Side-chain changes in a minibinder against a GIY-YIG domain-containing protein

The target is a GIY-YIG domain-containing protein from Pseudomonadota, or possibly one domain of it: MEQHTIILNWEGPFTLEEVLENKQKSNGLYIITGKGKYERDLDIQYCGITEGSFYNRLKNHHKASLVTREQEIWLAKAEYPAEATRTFLEKAESIIVYFWQPNLNDRKKVYPPTPITLVNKWYKTDGSPRLRQHPIMKNLADVLCWDGEMWRTGNLSVYDN

The starting minibinder has 63 residues: MSKKPKLIMVNRAQGVTVKVYKDDDGEFTVEAEDPDYSVEVFEVISDDENDDFVFLAFKLKRN

Modelled complex:
Amino acid sequence: MEQHTIILNWEGPFTLEEVLENKQKSNGLYIITGKGKYERDLDIQYCGITEGSFYNRLKNHHKASLVTREQEIWLAKAEYPAEATRTFLEKAESIIVYFWQPNLNDRKKVYPPTPITLVNKWYKTDGSPRLRQHPIMKNLADVLCWDGEMWRTGNLSVYDN
Amino acid sequence: MSKKPKLIMVNRAQGVTVKVYKDDDGEFTVEAEDPDYSVEVFEVISDDENDDFVFLAFKLKRN
């Protein structure tokens, strides 16, 4: 198992209140976007995982409280492998944190991950695919492939931006 | 008839903004927006009609 492919289906953006009203969503990754105090630009602020509900993970989240303006949440579940274990969620988190460098993550920013391919598919909250990139997506590639020496990045879809 | 190159991809790579531009002749330019870094480009591919469909193979190098 020297190289993995992980496919994530991202839904968003949600407000924190919308996430807290849906206690059934569980077992995946989340990103928090927005602006901290005195920040001018919208940015990716934090990426994390949970094996449990996103409700329980986010209801008292310390890092979320630092994103004081334009806070939004994106939630992901694995399309592949199905029923992802913590190990696969951690691998996806590792490449996201290392490559995208969310402002509030403290760990996983220094050492490159083991070789991995991460595929991100982006959806509206109603489950339909996005035809135009959300502003946060424009700085993020759909595909992140790290082979230990070289990045291969790109989009899966032709967006109508 | 001279036009500015079109920004077709922005990539947040290890915390460094990497941008890909395409001019009217279809020529690509790839740059890092951090003077301490440069981009070694191996391949750039875009769709003829939709510049939002871009693949970039690269290494990010600290100067």

The target site includes a strand and adjoining loops running from Glu149 to Val158, the helical aromatic residues Tyr98, Phe99 and Trp100, and nearby Asp43 and Asn139. All structures and binding outcomes here are computed predictions, not experimental measurements. Each step changes binder residues in the current lead, which is initially the starting design.

Step 1. The changes p.Met9Tyr/p.Arg12Lys lie in the binder's first strand. Met9 rests on target Thr153, while Arg12 forms a salt bridge with target Asp43 and contacts Trp100, Gln101 and Asn139. Taken as a whole, the variant is predicted to bind more tightly, and it becomes the current lead. Tyr9 hydrogen-bonds to Thr153, and Lys12 keeps the salt bridge and Trp100 packing. The new hydrogen bond may help, but neither change is isolated.

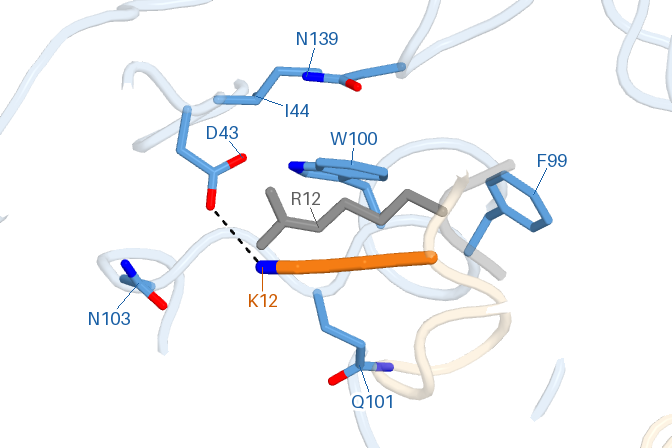
The p.Arg12Lys change near target Asp43 and Trp100, with the old side chain gray, the new one orange and target residues blue. These views use one predicted model apiece and draw its polar contacts as dashes; some don't hold up in repeat predictions, and the text doesn't count them.

Step 2. The change p.Gln14Thr shortens a loop residue that packs against and hydrogen-bonds to target Tyr98 and Trp151, its backbone pairing with Phe99. The variant is predicted to bind far less strongly than the current lead and is dropped. No reliable complex emerges. Branched threonine probably cannot match glutamine's reach.

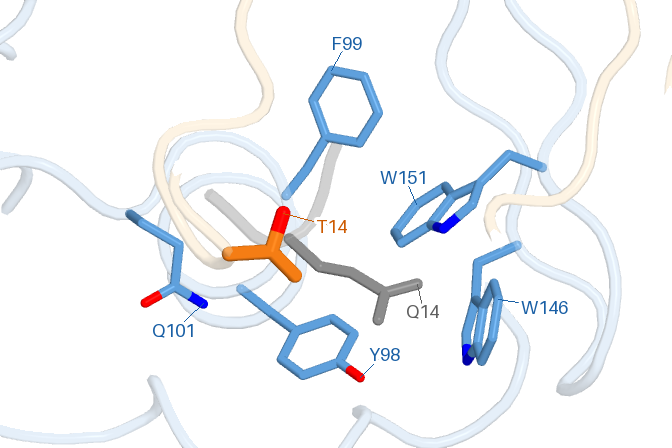
The p.Gln14Thr change, overlaid on the earlier pose, near target Tyr98 and Trp151.

Step 3. The change p.Ala13Gly removes a first-strand methyl group lying against target Phe99. When it is applied, binding is expected to weaken greatly, so alanine stays. Glycine scarcely reaches the ring, and its flexibility may also loosen the strand.

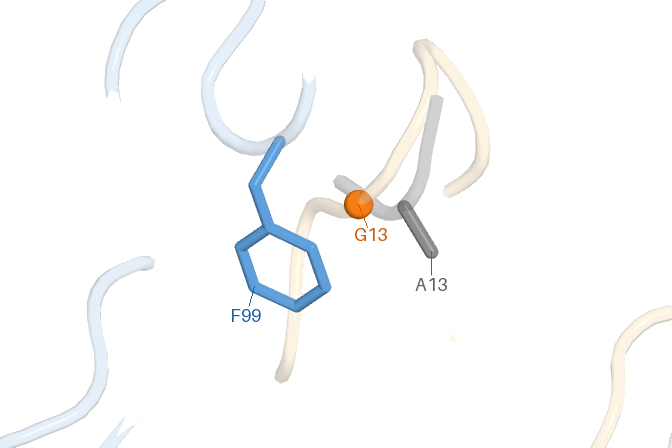
The p.Ala13Gly change beside target Phe99.

Step 4. The pair p.Lys12Asn/p.Phe55Met replaces the lysine paired with target Asp43 and a fifth-strand ring resting on target Arg152. This variant is predicted to bind less tightly and is set aside. Asn12 keeps Trp100 packing without the salt bridge, and Met55 shifts to target Gly154. Either lost interaction could be responsible.

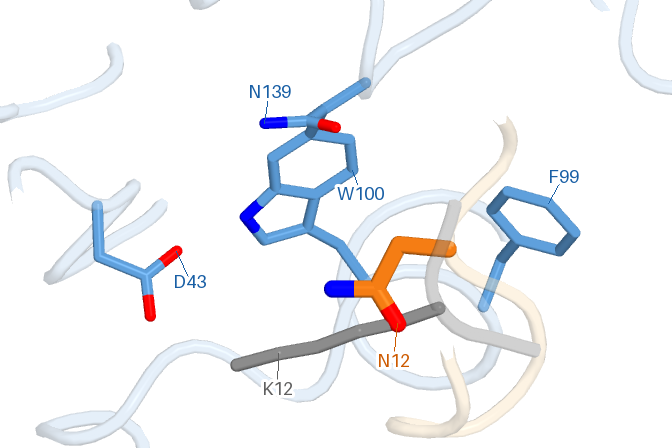
The p.Lys12Asn change near target Asp43 and Trp100.

Step 5. The change p.Ala13Arg puts a long, charged side chain where alanine meets target Phe99. Computed binding is far weaker, and the change is discarded. With no dependable bound arrangement to inspect, crowding against the ring is only a plausible explanation.

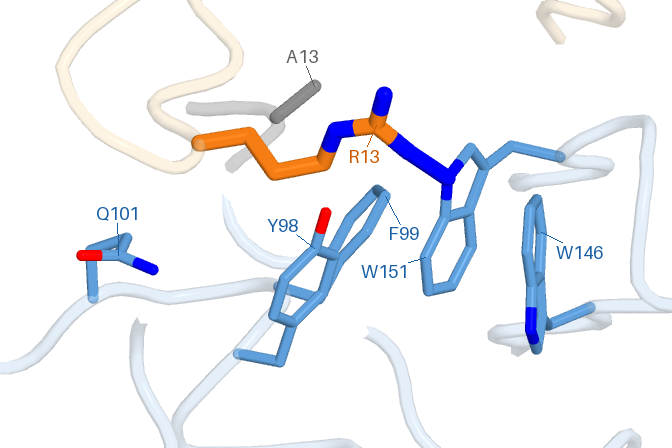
The p.Ala13Arg change near target Tyr98, Phe99 and Trp151.

Step 6. The change p.Phe53Met replaces a loop ring touching target Asn155 and Leu156. Binding is expected to persist about unchanged, and phenylalanine stays. Methionine keeps both contacts and adds target Val158, suggesting that a flexible nonpolar chain can stand in for the ring.

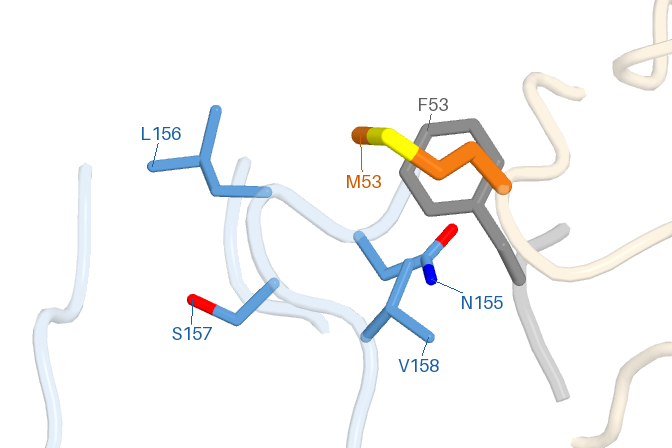
The p.Phe53Met change near target Asn155, Leu156 and Val158.

Step 7. The change p.Asn11Val replaces a first-strand residue that touches target Phe99 and Asn139 and hydrogen-bonds to the Lys138 and Asn139 backbones. Taken alone, it is predicted to tighten binding, and it enters the current lead. Valine keeps only the Phe99 packing, while binder Tyr9 gains contacts with target Thr153 and Gly154. A nonpolar, strand-favoring residue apparently outweighs the lost hydrogen bonds.

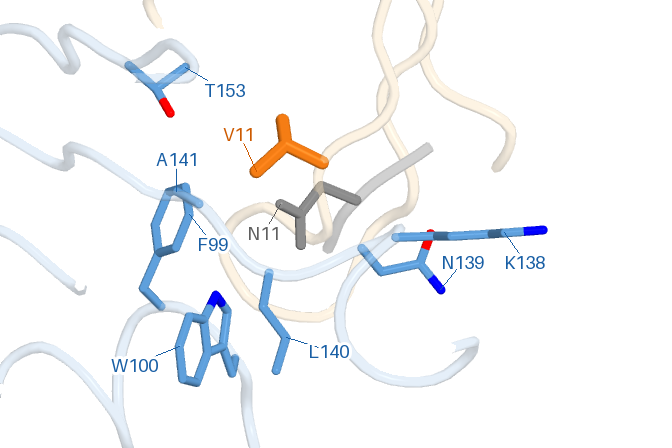
The p.Asn11Val change near target Phe99, Lys138 and Asn139.

Step 8. The change p.Ala57Asp adds charge to the fifth strand, where alanine only grazes target Met150, Trp151 and Arg152. The variant is predicted to bind far less strongly and is dropped. Asp57 forms a salt bridge with Arg152, but binder Phe55 and Leu56 lose their packing against target Arg152 and Thr153, respectively. The ion pair probably cannot repay that loss and aspartate's poor fit to strands.

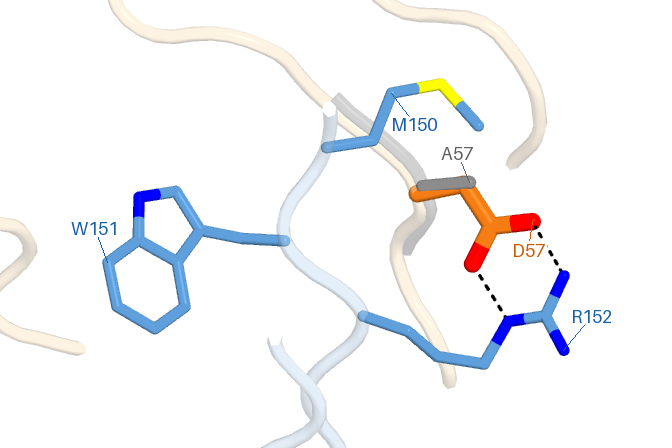
The p.Ala57Asp change near target Met150, Trp151 and Arg152.

Step 9. The pair p.Tyr9Phe/p.Leu56Ser alters two residues packed against target Thr153; Tyr9 also hydrogen-bonds to it and to the Gly154 backbone. Binding is expected to weaken greatly, so neither is kept. Phe9, lacking the hydroxyl, makes little contact, and Ser56 retains only backbone pairing. Either loss around Thr153 could explain the result.

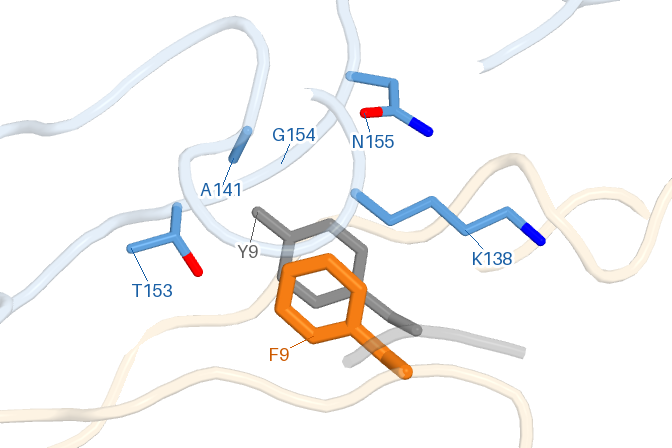
The p.Tyr9Phe change near target Thr153 and Gly154.

Step 10. The pair p.Phe42Met/p.Lys59Arg alters fourth- and fifth-strand residues touching target Met150, with Lys59 also against Glu149. As modelled, the variant may well bind as tightly as the current lead, which stays. Both new residues touch Met150, and Arg59 adds a salt bridge to Glu149 and a hydrogen bond to its backbone. These extra contacts bring no evident gain, perhaps because water competes for them.

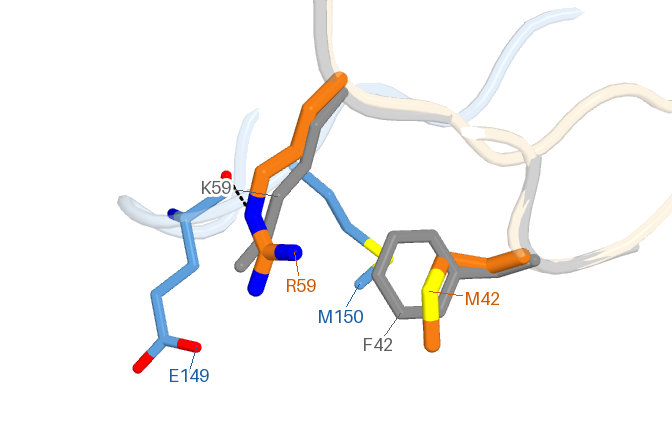
The p.Phe42Met/p.Lys59Arg changes near target Glu149 and Met150.

Step 11. The set p.Lys12Glu/p.Phe42Trp/p.Asp52Tyr/p.Phe55Leu replaces residues whose target partners include Asp43, Met150, Val158 and Arg152, respectively. Modelled binding is far weaker, and the set is discarded. Trp42 and Tyr52 preserve their contacts, but Glu12 loses the salt bridge and Leu55 leaves Arg152. Repulsion between binder Glu12 and target Asp43 is a likely contributor, though it is not tested separately.

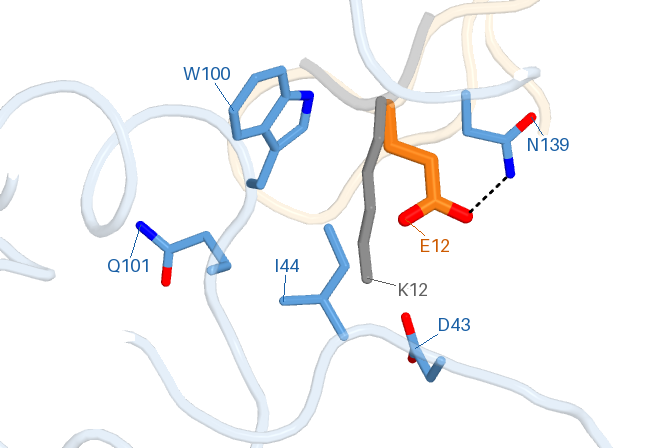
The p.Lys12Glu change near target Asp43, Trp100 and Asn139.

Step 12. The changes are p.Val10Ile/p.Phe53Leu/p.Phe55Pro/p.Ala57Pro. Val10 and Ala57 hardly meet the target, whereas Phe53 lies along target Asn155 to Val158 and Phe55 on Arg152. When these are applied, binding is expected to weaken greatly, and none is retained. No trustworthy complex is obtained. Prolines lack the backbone amide hydrogen and may distort the fifth strand, which pairs with the target's strand.

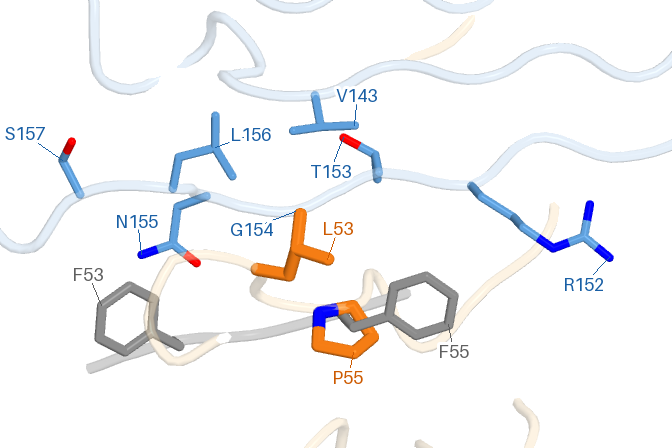
The p.Phe53Leu/p.Phe55Pro changes, overlaid on the earlier pose, near target Arg152 and Asn155.

Step 13. The changes are p.Val10Ser/p.Gln14Glu/p.Thr17Ile/p.Asn50Asp. Val10 grazes target Lys138 and Asn139, Gln14 hydrogen-bonds to target Tyr98 and Trp151, and Thr17 and Asn50 make no lasting contact. Together the changes are predicted to tighten binding, and all enter the current lead. Ser10 hydrogen-bonds to Asn139, and second-strand Ile17 packs against it. Glu14 lies against both aromatic rings and keeps the Trp151 hydrogen bond, while Asp50 remains unengaged. Fuller contact with Asn139 may explain the gain, but no single change can be credited.

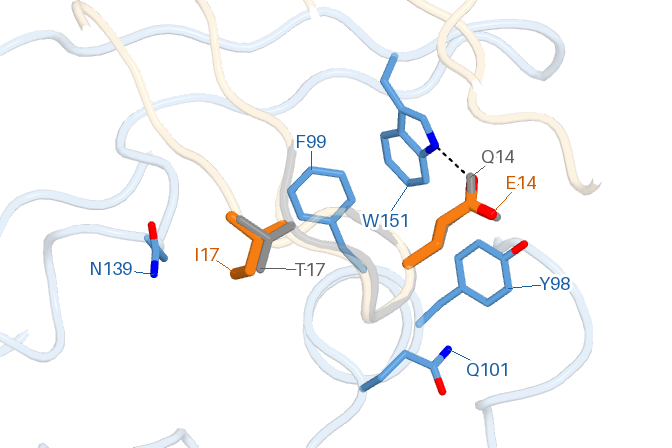
The p.Gln14Glu/p.Thr17Ile changes near target Tyr98, Asn139 and Trp151.

Step 14. The set p.Lys12Met/p.Ala13Glu/p.Gly15Gln/p.Phe58Val replaces the partner of target Asp43 and the residues meeting target Phe99 at positions 13, 15 and 58. Gly15 does so through its backbone, and Phe58 also contacts target Trp151. The variant is predicted to bind far less strongly and is dropped. Its placement is uncertain, but lost charge pairing, crowding and reduced aromatic packing could all contribute.

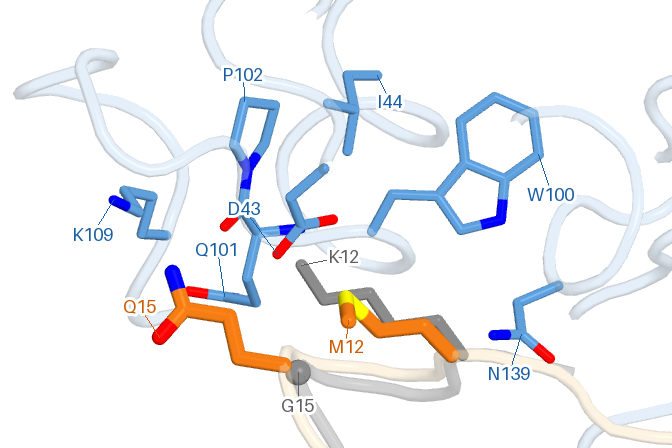
The p.Lys12Met/p.Gly15Gln changes, overlaid on the earlier pose, near target Asp43 and Trp100.

Step 15. The changes are p.Val11Pro/p.Ala13Thr/p.Glu14Lys/p.Leu56Phe. Val11 and Ala13 touch target Phe99, Glu14 meets target Tyr98 and Trp151, and Leu56 rests on target Thr153. Binding is expected to weaken greatly, so the current lead stands. Thr13 still touches Phe99, but Pro11 leaves it, Lys14 loses Trp151, and Phe56 keeps only backbone pairing. The cost may be spread across these positions.

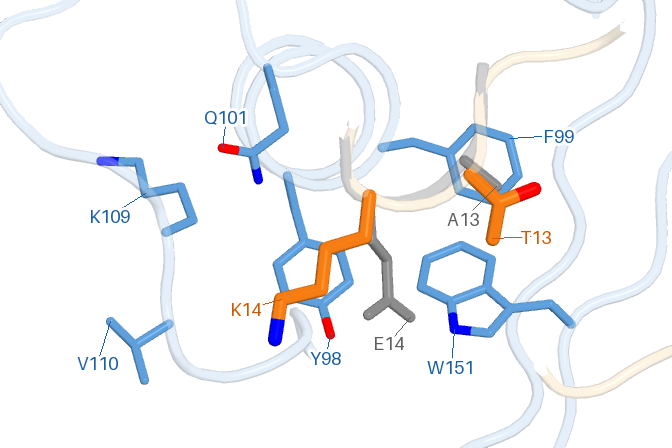
The p.Ala13Thr/p.Glu14Lys changes near target Tyr98, Phe99 and Trp151.

Step 16. The change p.Phe53Tyr adds a hydroxyl to the ring lying along target Asn155 to Val158. Taken alone, the variant is predicted to bind about as tightly as the current lead, which stays. Tyrosine keeps these contacts except Ser157, again suggesting a tolerant position.

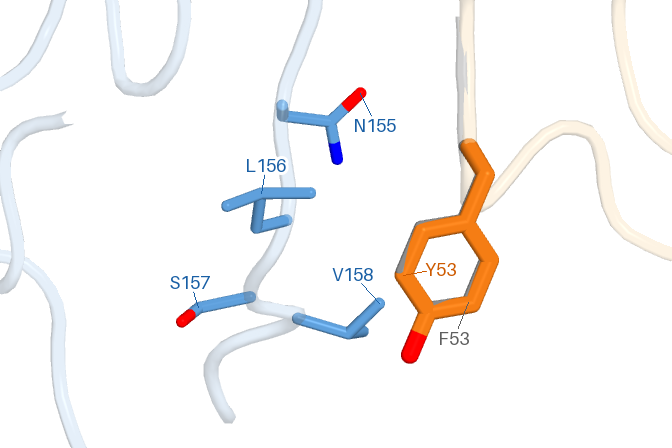
The p.Phe53Tyr change near target Asn155, Leu156 and Val158.

Step 17. The change p.Phe55Trp enlarges the ring on target Arg152. The variant is expected to bind about as strongly, and phenylalanine remains. Tryptophan keeps Arg152 and also reaches target Val143, Thr153 and Gly154. The contacts do not explain why this wider coverage brings no gain.

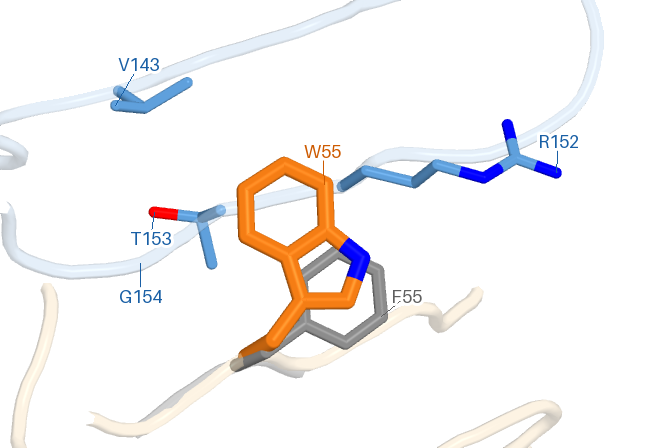
The p.Phe55Trp change near target Val143, Arg152, Thr153 and Gly154.

The best design carries the changes of steps 1, 7 and 13, has a confidently modelled interface and is predicted to bind far better than the start: MSKKPKLIYSVKAEGVIVKVYKDDDGEFTVEAEDPDYSVEVFEVISDDEDDDFVFLAFKLKRN

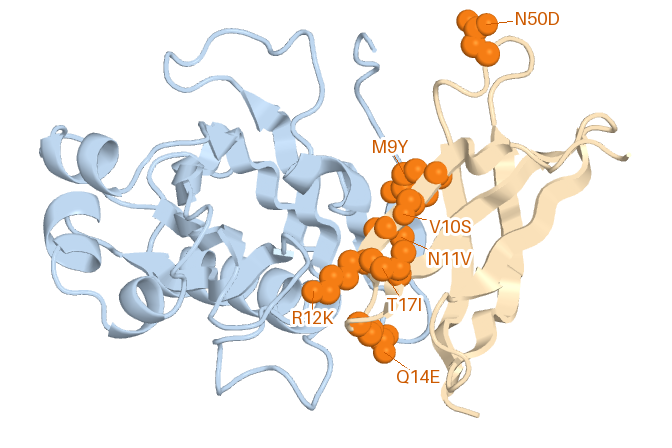
The final complex, with the target pale blue, the binder pale orange and side chains that differ from the start as orange spheres.

The predictions favor a binder that holds this target through two segments. In the first strand and following loop, they favor Tyr9 hydrogen-bonding to target Thr153 and Gly154, nonpolar Val11 and small Ala13 against target Phe99, a positive residue at 12 facing target Asp43, and glutamine or glutamate at 14 reaching target Tyr98 and Trp151. Binder Ser10 and Ile17 may add support at target Asn139.

In the fifth strand, binder Val54, Leu56 and Phe58 pair their backbones with target Asn155, Thr153 and Trp151. Leucine at 56, phenylalanine at 58 and an aromatic ring at 55 supply packing, while 53 accepts phenylalanine, tyrosine or methionine. Single changes argue against glycine or arginine at 13, threonine at 14 and aspartate at 57. Combined changes suggest avoiding prolines in either strand and loss of the positive charge at 12.